An arginine, part of a helix and flanked in space by nonpolar side chains, marks this site on a dTTP/UTP pyrophosphatase from unclassified Deltaproteobacteria. Every structure and binding outcome here comes from computation; none has been measured.

The target sequence: MKKLILASASPRRKELLHEAGYFFEIRKSLIQETLNPNLSPKENAIALAKQKAFDVSQRNQGIILAADTLVVVQNHVLGKPKDLKEACHMLSLLSGNTQEVITGFCVFDTDTQNSVCNAVSTKIIFRKLTEEEIKNYVETEKPLDKAGAYAIQEKGDAFIEKMEGSVSNVVGLPMEEVGKILETFGILRGG

The starting binder, 63 residues in three helices: EEELSEEEREERYERSLRRFRRAYRRGNVRLMTRIFRRYMQRTRNERARYRFLFVFFLYFYFL

Here is the predicted structure of the unmutated complex.
């Protein structure tokens, strides 16, 4: 049986594969992860996953699984906010809008050079947020501990109105699709 | 979940959130992930799921 190699250092992706019952090794990709402005977010996620798989394949033999996850609203890839001002602006963009968590993945067999690459989207719909709600969130984060922000949410309505798609995709790998593809490459769950 | 009252659902959320926050403070991302996934697997109520989903999203995508 060929070995499975996860081309990712993500502890979340490690946990997903482990919980699903796979035996695997971890080998980090060494590429510089740069978005191509000429590609859609979905195309970028696939391209980055493919580049990661190919990079790891240069030094390893087996079935390589690589992935890349982007958060997208109105066709723009969101980065992590640098400060509270950016966080407020980002929440304003999300308010009343749909965001997509897009994970591109690639499964690559180093022996045959066969690959299957695809992307999975999970839609997360935010209800309309008031300026007060956004302001309260930002002010709570300001005092100190990120854990403090969640005290406000214990009482209130969820900001997320609806989710359409895979929960594991939001975590970091769309395990429903990844599992099917891994089986076609001869990778079976333990047990 | 079908058998849980609203009060029992709230207690489960609060317990899961406390465990999640404790894992965060210890830097244990795998445990954070496991806590989130178990909560989502066990919880059928959509609004309860979306509350914890937002928590997960904040920790890994906004913070």
């Amino acid at each position: 049986m060929k070995k499975l190699i996860l081309a990712s250092a993500s502890p979340r992706r490690k946990e997903l594969l482990h919980e699903a019952g796979y035996f695997f090794e971890i080998r980090k990709s060494l590429i510089q992860e740069t978005l191509n402005p000429n590609l859609s977010p979905k195309e970028n996620a696939i391209a980055l996953a493919k580049q990661k798989a190919f990079d790891v394949s240069q030094r390893n033999q087996g079935i390589i699984l690589a992935a890349d996850t982007l958060v997208v609203v109105q066709n723009h890839v969101l980065g992590k906010p640098k400060d509270l001002k950016e966080a407020c602006h980002m929440l304003s963009l999300l308010s009343g809008n749909t965001q997509e968590v897009i994970t591109g993945f690639c499964v690559f067999d180093t022996d045959t050079q066969n690959s299957v690459c695809n992307a999975v989207s999970t839609k997360i719909i935010f209800r309309k947020l008031t300026e007060e709600e956004i302001k309260n969130y930002v002010e709570t984060e300001k005092p100190l501990d990120k854990a403090g922000a969640y005290a406000i949410q214990e009482k209130g309505d969820a900001f997320i109105e609806k989710m359409e798609g895979s929960v594991s995709n939001v975590v970091g790998l769309p395990m429903e699709e990844v599992g099917k593809i891994l089986e076609t490459f001869g990778i079976l769950r333990g047990g | 979940e079908e058998e849980l009252s609203e009060e029992e659902r709230e207690e489960r959320y609060e317990r899961s959130l406390r465990r999640f926050r404790r894992a965060y403070r210890r830097g244990n991302v795998r445990l954070m992930t496991r806590i989130f996934r178990r909560y989502m697997q066990r919880t059928r109520n959509e609004r309860a799921r979306y509350r914890f989903l937002f928590v997960f999203f904040l920790y890994f995508y906004f913070l």

Residues are mutated only in the binder, and their contact partners belong to the target. Each candidate is compared with the working design, the best so far.

Is a candidate with isoleucine in place of Leu53 and arginine in place of Phe57 predicted to bind worse? Yes, far worse, with no reliable pose. In the third helix, Leu53 lies against Ile160 and Met163, and Phe57 against Val71, Gln99 and Ile124. Burying a charge in such greasy surroundings is probably costly, though isoleucine may share the blame.

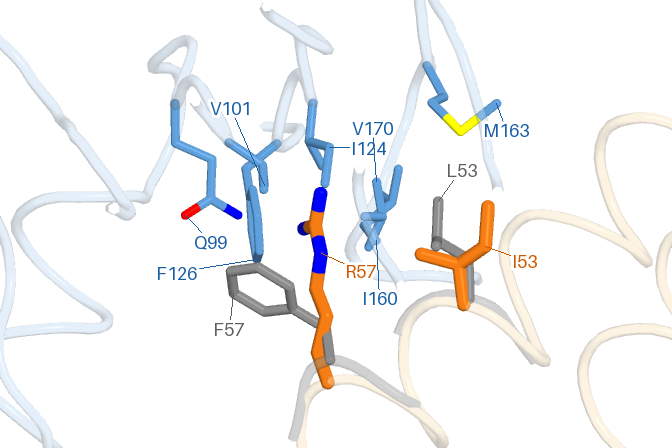
Arg57 and Ile53 (orange) replace the old side chains (gray), laid onto the earlier pose near the target's Ile124, Ile160 and Met163 (blue). In every panel, a dashed line is a polar contact in that particular model; the discussion ignores those that don't recur across predictions.

Any predicted binding penalty from glutamate in place of Arg21 and tyrosine in place of Arg37? None; it's a bonus, and both mutations enter the working design. In the first helix, Glu21 gives up arginine's contact with Tyr150 and merely brushes Asp145, Lys146 and Ala149. In the second, Tyr37 trades a salt bridge to Glu19 and contact with Val171 for packing against Glu19, Val167 and Ser168, while keeping Leu16. A ring may suit this partly nonpolar patch, but neither mutation is tested alone.

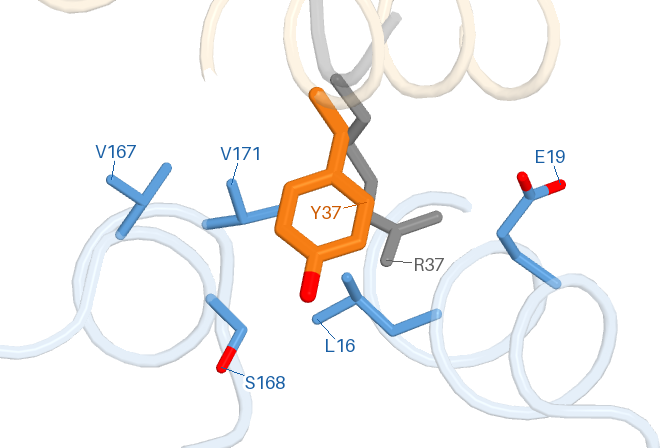
Tyrosine in place of Arg37, with the target's Leu16, Glu19, Val167 and Ser168.

Where do glutamate in place of Tyr50 and isoleucine in place of Phe54 land in predicted binding? Far below the working design. Tyr50 covers Ile160 through Met163 and hydrogen-bonds to the Met163 backbone; glutamate retains only Ile160. Ile54 keeps Phe126, Phe159 and Ile160 but loses Leu91. Stripping the ring from position 50, and putting a negative charge near the target's Glu161, seems the likelier harm.

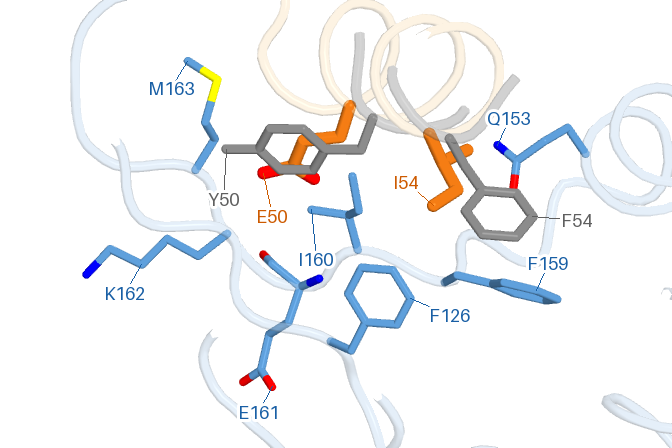
Glu50 and Ile54, with the target's Phe126 and Phe159 through Met163.

Should we expect weaker binding with leucine in place of Phe54 and histidine in place of Phe60? No, about equal, so neither is kept. Leucine also loses Leu91 while holding Phe126, Phe159 and Ile160, which suggests the Leu91 contact is dispensable. His60 only grazes Arg12 and Lys80, where phenylalanine rested on Arg12.

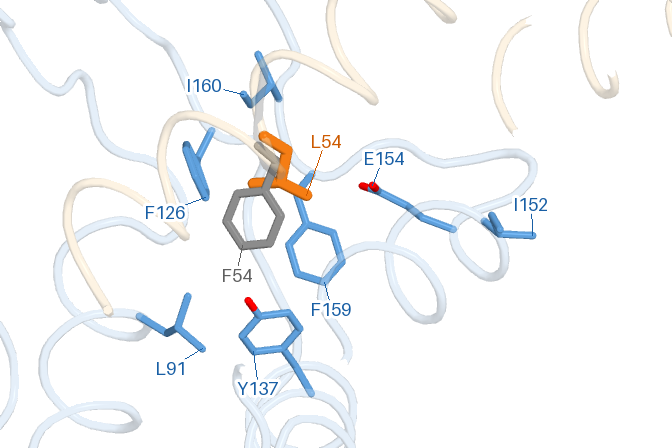
Leucine in place of Phe54, among the target's Phe126, Phe159 and Ile160.

Any cost to modelled binding from glutamine in place of both Glu10 and Arg51? None, and no bonus either, so the working design stands. Position 10 has no lasting partner either way. Arg51 leans on Ala158, while glutamine skims Glu154, Gly156 and Ala158. Both positions look peripheral.

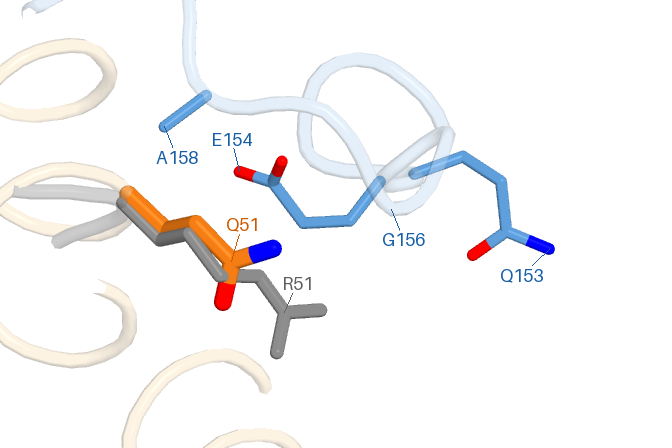
Glutamine in place of Arg51, near the target's Glu154, Gly156 and Ala158.

Where does predicted binding fall with leucine in place of Phe56 and lysine in place of Tyr61? Below the working design. Phe56 spans Arg12, Val170 and Val171; leucine scarcely reaches Val171. Tyr61 sits against Thr69 and Val71 and hydrogen-bonds to Arg12 and the Val170 backbone; lysine gives all this up for glancing contact with Lys80 and Pro81. Either lost ring could explain the drop.

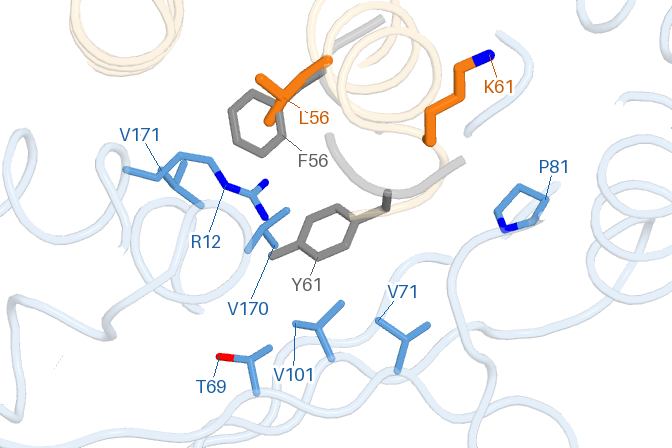
Lys61 and Leu56, with the target's Arg12, Thr69, Val71, Val170 and Val171.

Is the model going to give weaker binding for aspartate in place of Glu21 and glutamine in place of Arg47? No, about the same, and we keep neither. Asp21 loses glutamate's faint contacts, and Gln47 swaps a hydrogen bond to the Gly156 backbone for packing on Ala158. Those old contacts apparently contribute little.

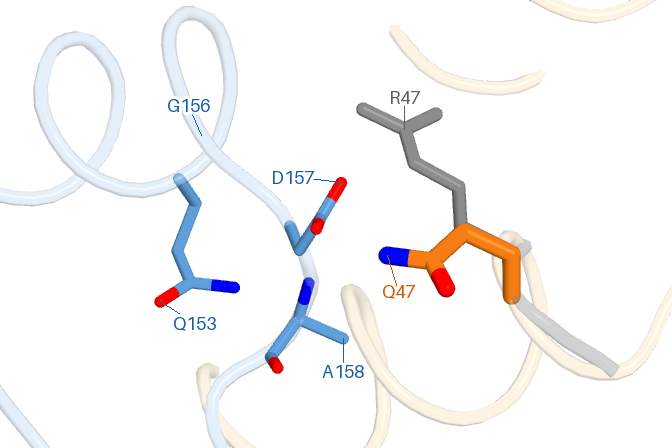
Glutamine in place of Arg47, near the target's Gly156 and Ala158.

Any predicted penalty from threonine in place of Glu14 and tryptophan in place of Met40? None, but no gain to carry forward. Thr14 drops slight contacts with Tyr150 and Gln153. Trp40 keeps Val167 and adds Met163, while the binder's Phe56 and Phe57 lose some packing. There seems to be room for bulk here, without a net reward.

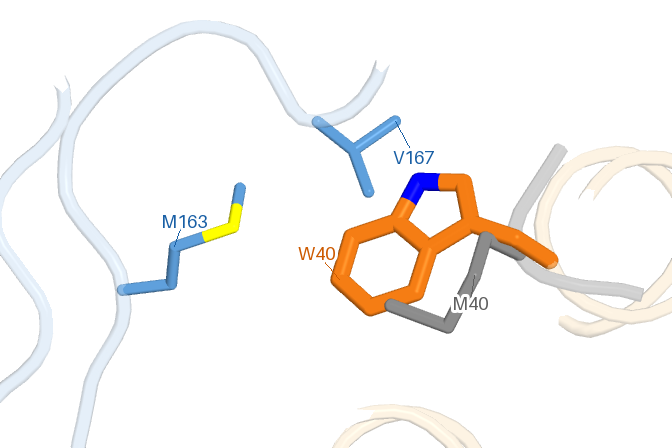
Tryptophan in place of Met40, beside the target's Met163 and Val167.

Where does a candidate with arginine in place of Glu21 and isoleucine in place of Thr33 rank for predicted binding? Below the working design. The restored Arg21 just brushes Ala149, and Ile33 meets Arg12 and Glu15 as threonine does. Nearby, the binder's Arg30 loses packing with Pro11 and Glu15, and its Phe56 with Arg12. Isoleucine may crowd these neighbours, but the contacts do not settle the cause.

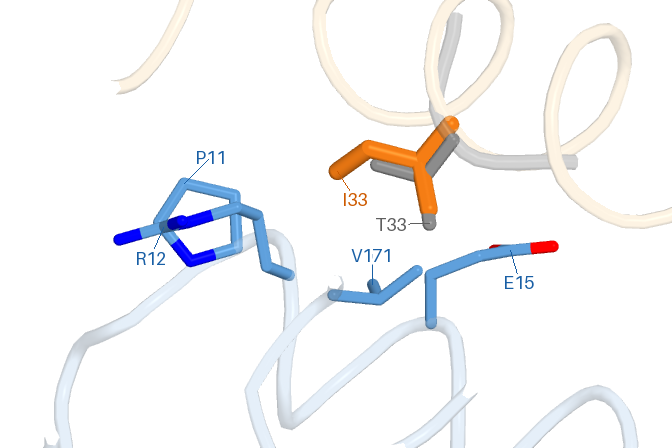
Isoleucine in place of Thr33, beside the target's Arg12 and Glu15.

Is binding expected to weaken with arginine in place of Phe56 and alanine in place of Phe62? Yes, greatly, and the model cannot place the binder with confidence. Arginine would bring positive charge to Arg12, Val170 and Val171, and alanine is probably too short to cover Met90 and Leu94 as Phe62 does. Either could be damaging.

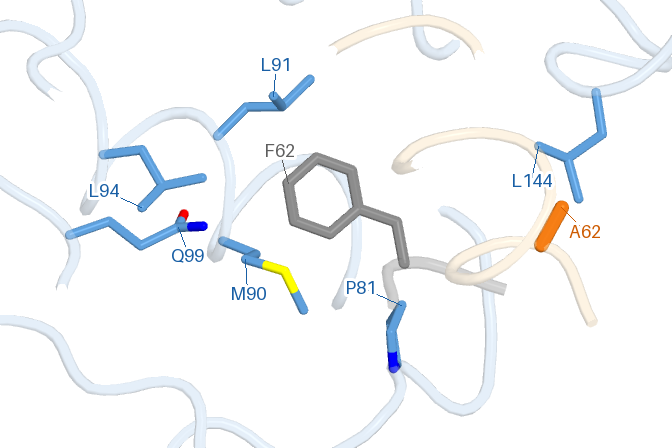
Alanine in place of Phe62, laid onto the earlier pose near the target's Met90 and Leu94.

Does the prediction penalize tryptophan in place of Arg38 and leucine in place of Phe62? No, nor does it reward them, so the working design stays. Trp38 forfeits a salt bridge to Glu19 and finds no stable partner. Leu62 loses Met90 but holds Leu94, so a medium-sized nonpolar side chain appears sufficient.

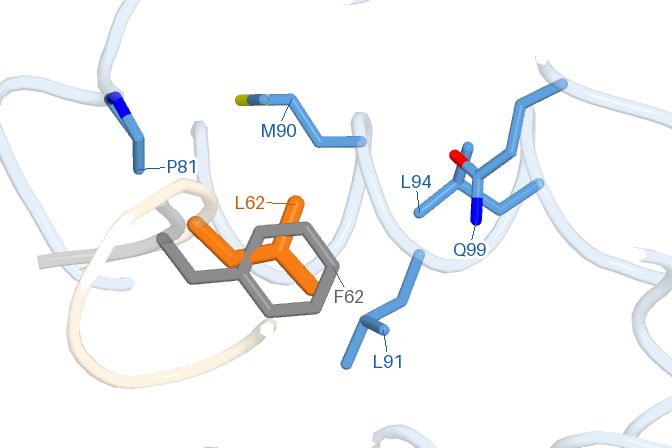
Leucine in place of Phe62, near the target's Met90 and Leu94.

Where do phenylalanine in place of Tyr50 and histidine in place of Leu63 leave predicted binding? On par, and neither is adopted. Phe50 loses the hydrogen bond but still covers Ile160 through Met163. Set beside the glutamate candidate, this suggests the ring matters more than its hydroxyl. At the binder's tail, His63 exchanges Leu144 for Glu141.

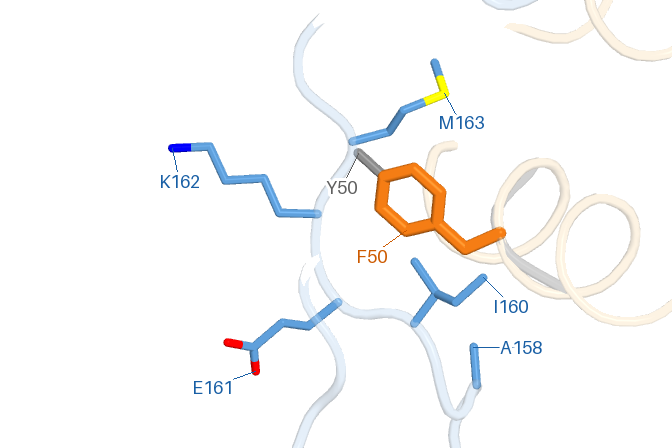
Phenylalanine in place of Tyr50, along the target's Ile160 through Met163.

Will glycine in place of Glu10 and methionine in place of Phe60 bind worse in the model? No, about equally, so we keep what we have. Position 10 again stays clear of the target. Met60 rests on Arg12 as the ring does, so this contact does not seem to require an aromatic residue.

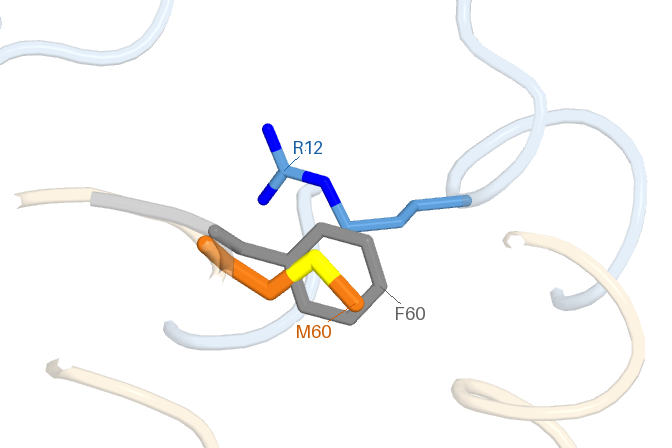
Methionine in place of Phe60, beside the target's Arg12.

Any predicted binding penalty from glutamate in place of Val29 and methionine in place of Leu58? None; binding is modelled as better, and both join the working design. Glu29 keeps valine's contact with Pro11, and Met58 only skims Leu91, Tyr137 and Ile152, where leucine pressed on Tyr137. These local changes hardly explain the gain. It may come from the binder's first helix, where Tyr13 now hydrogen-bonds to Gln153, Phe20 meets Ala149 and Glu21 meets Gly148.

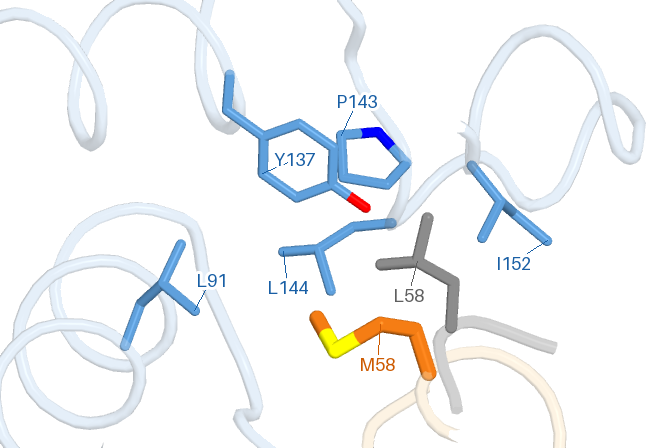
Methionine in place of Leu58, near the target's Leu91, Tyr137 and Ile152.

Where do alanine in place of Phe60 and aspartate in place of Tyr61 land in predicted binding? Below the working design. Ala60 hardly reaches Arg12. Asp61 forms a salt bridge with Lys80 and bonds to Arg12 through its backbone, but abandons Thr69, Val71 and Val170. The pose shifts, and the first helix loses contacts with Gln153 and Ala149. As with lysine, a charge seems a poor substitute for the tyrosine, though alanine may contribute.

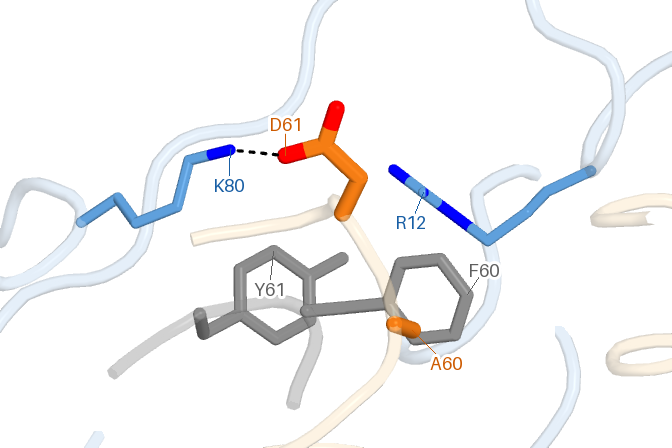
Asp61 and Ala60 near the target's Arg12 and Lys80, with the old binder laid onto the new pose.

The best design overall therefore carries Glu21, Glu29, Tyr37 and Met58. It is predicted to bind far better than the start, with a confidently modelled interface.

Its sequence: EEELSEEEREERYERSLRRFERAYRRGNERLMTRIFYRYMQRTRNERARYRFLFVFFMYFYFL

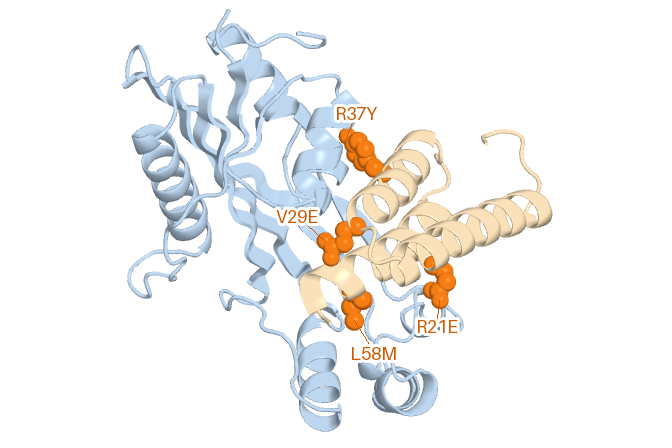
The final complex, with the target pale blue, the binder pale orange and the mutated side chains as orange spheres.

So what does this target want? The predictions favor a largely nonpolar third helix, with the caution that mutations always come in pairs. They favor a ring at binder position 50 along Ile160 through Met163, nonpolar residues at 53 and 57 against Ile124, and phenylalanine at 56 by Val171. Tyrosine at 61 offers both packing and hydrogen bonds, to Arg12 and the Val170 backbone. Leucine can serve at 54 and 62, and methionine or histidine at 60.

Elsewhere, the favored combination has tyrosine at 37 over Leu16 and Val167, an acidic residue at 21, threonine at 33, and glutamate at 29 with methionine at 58. The binder's Arg30 and Arg34 pair with the target's Glu15, though neither is tested. What the predictions warn against most is charge at 50, 56, 57 or 61, where every candidate that introduces one fares worse, and probably also shrinking 60 or 62 to alanine.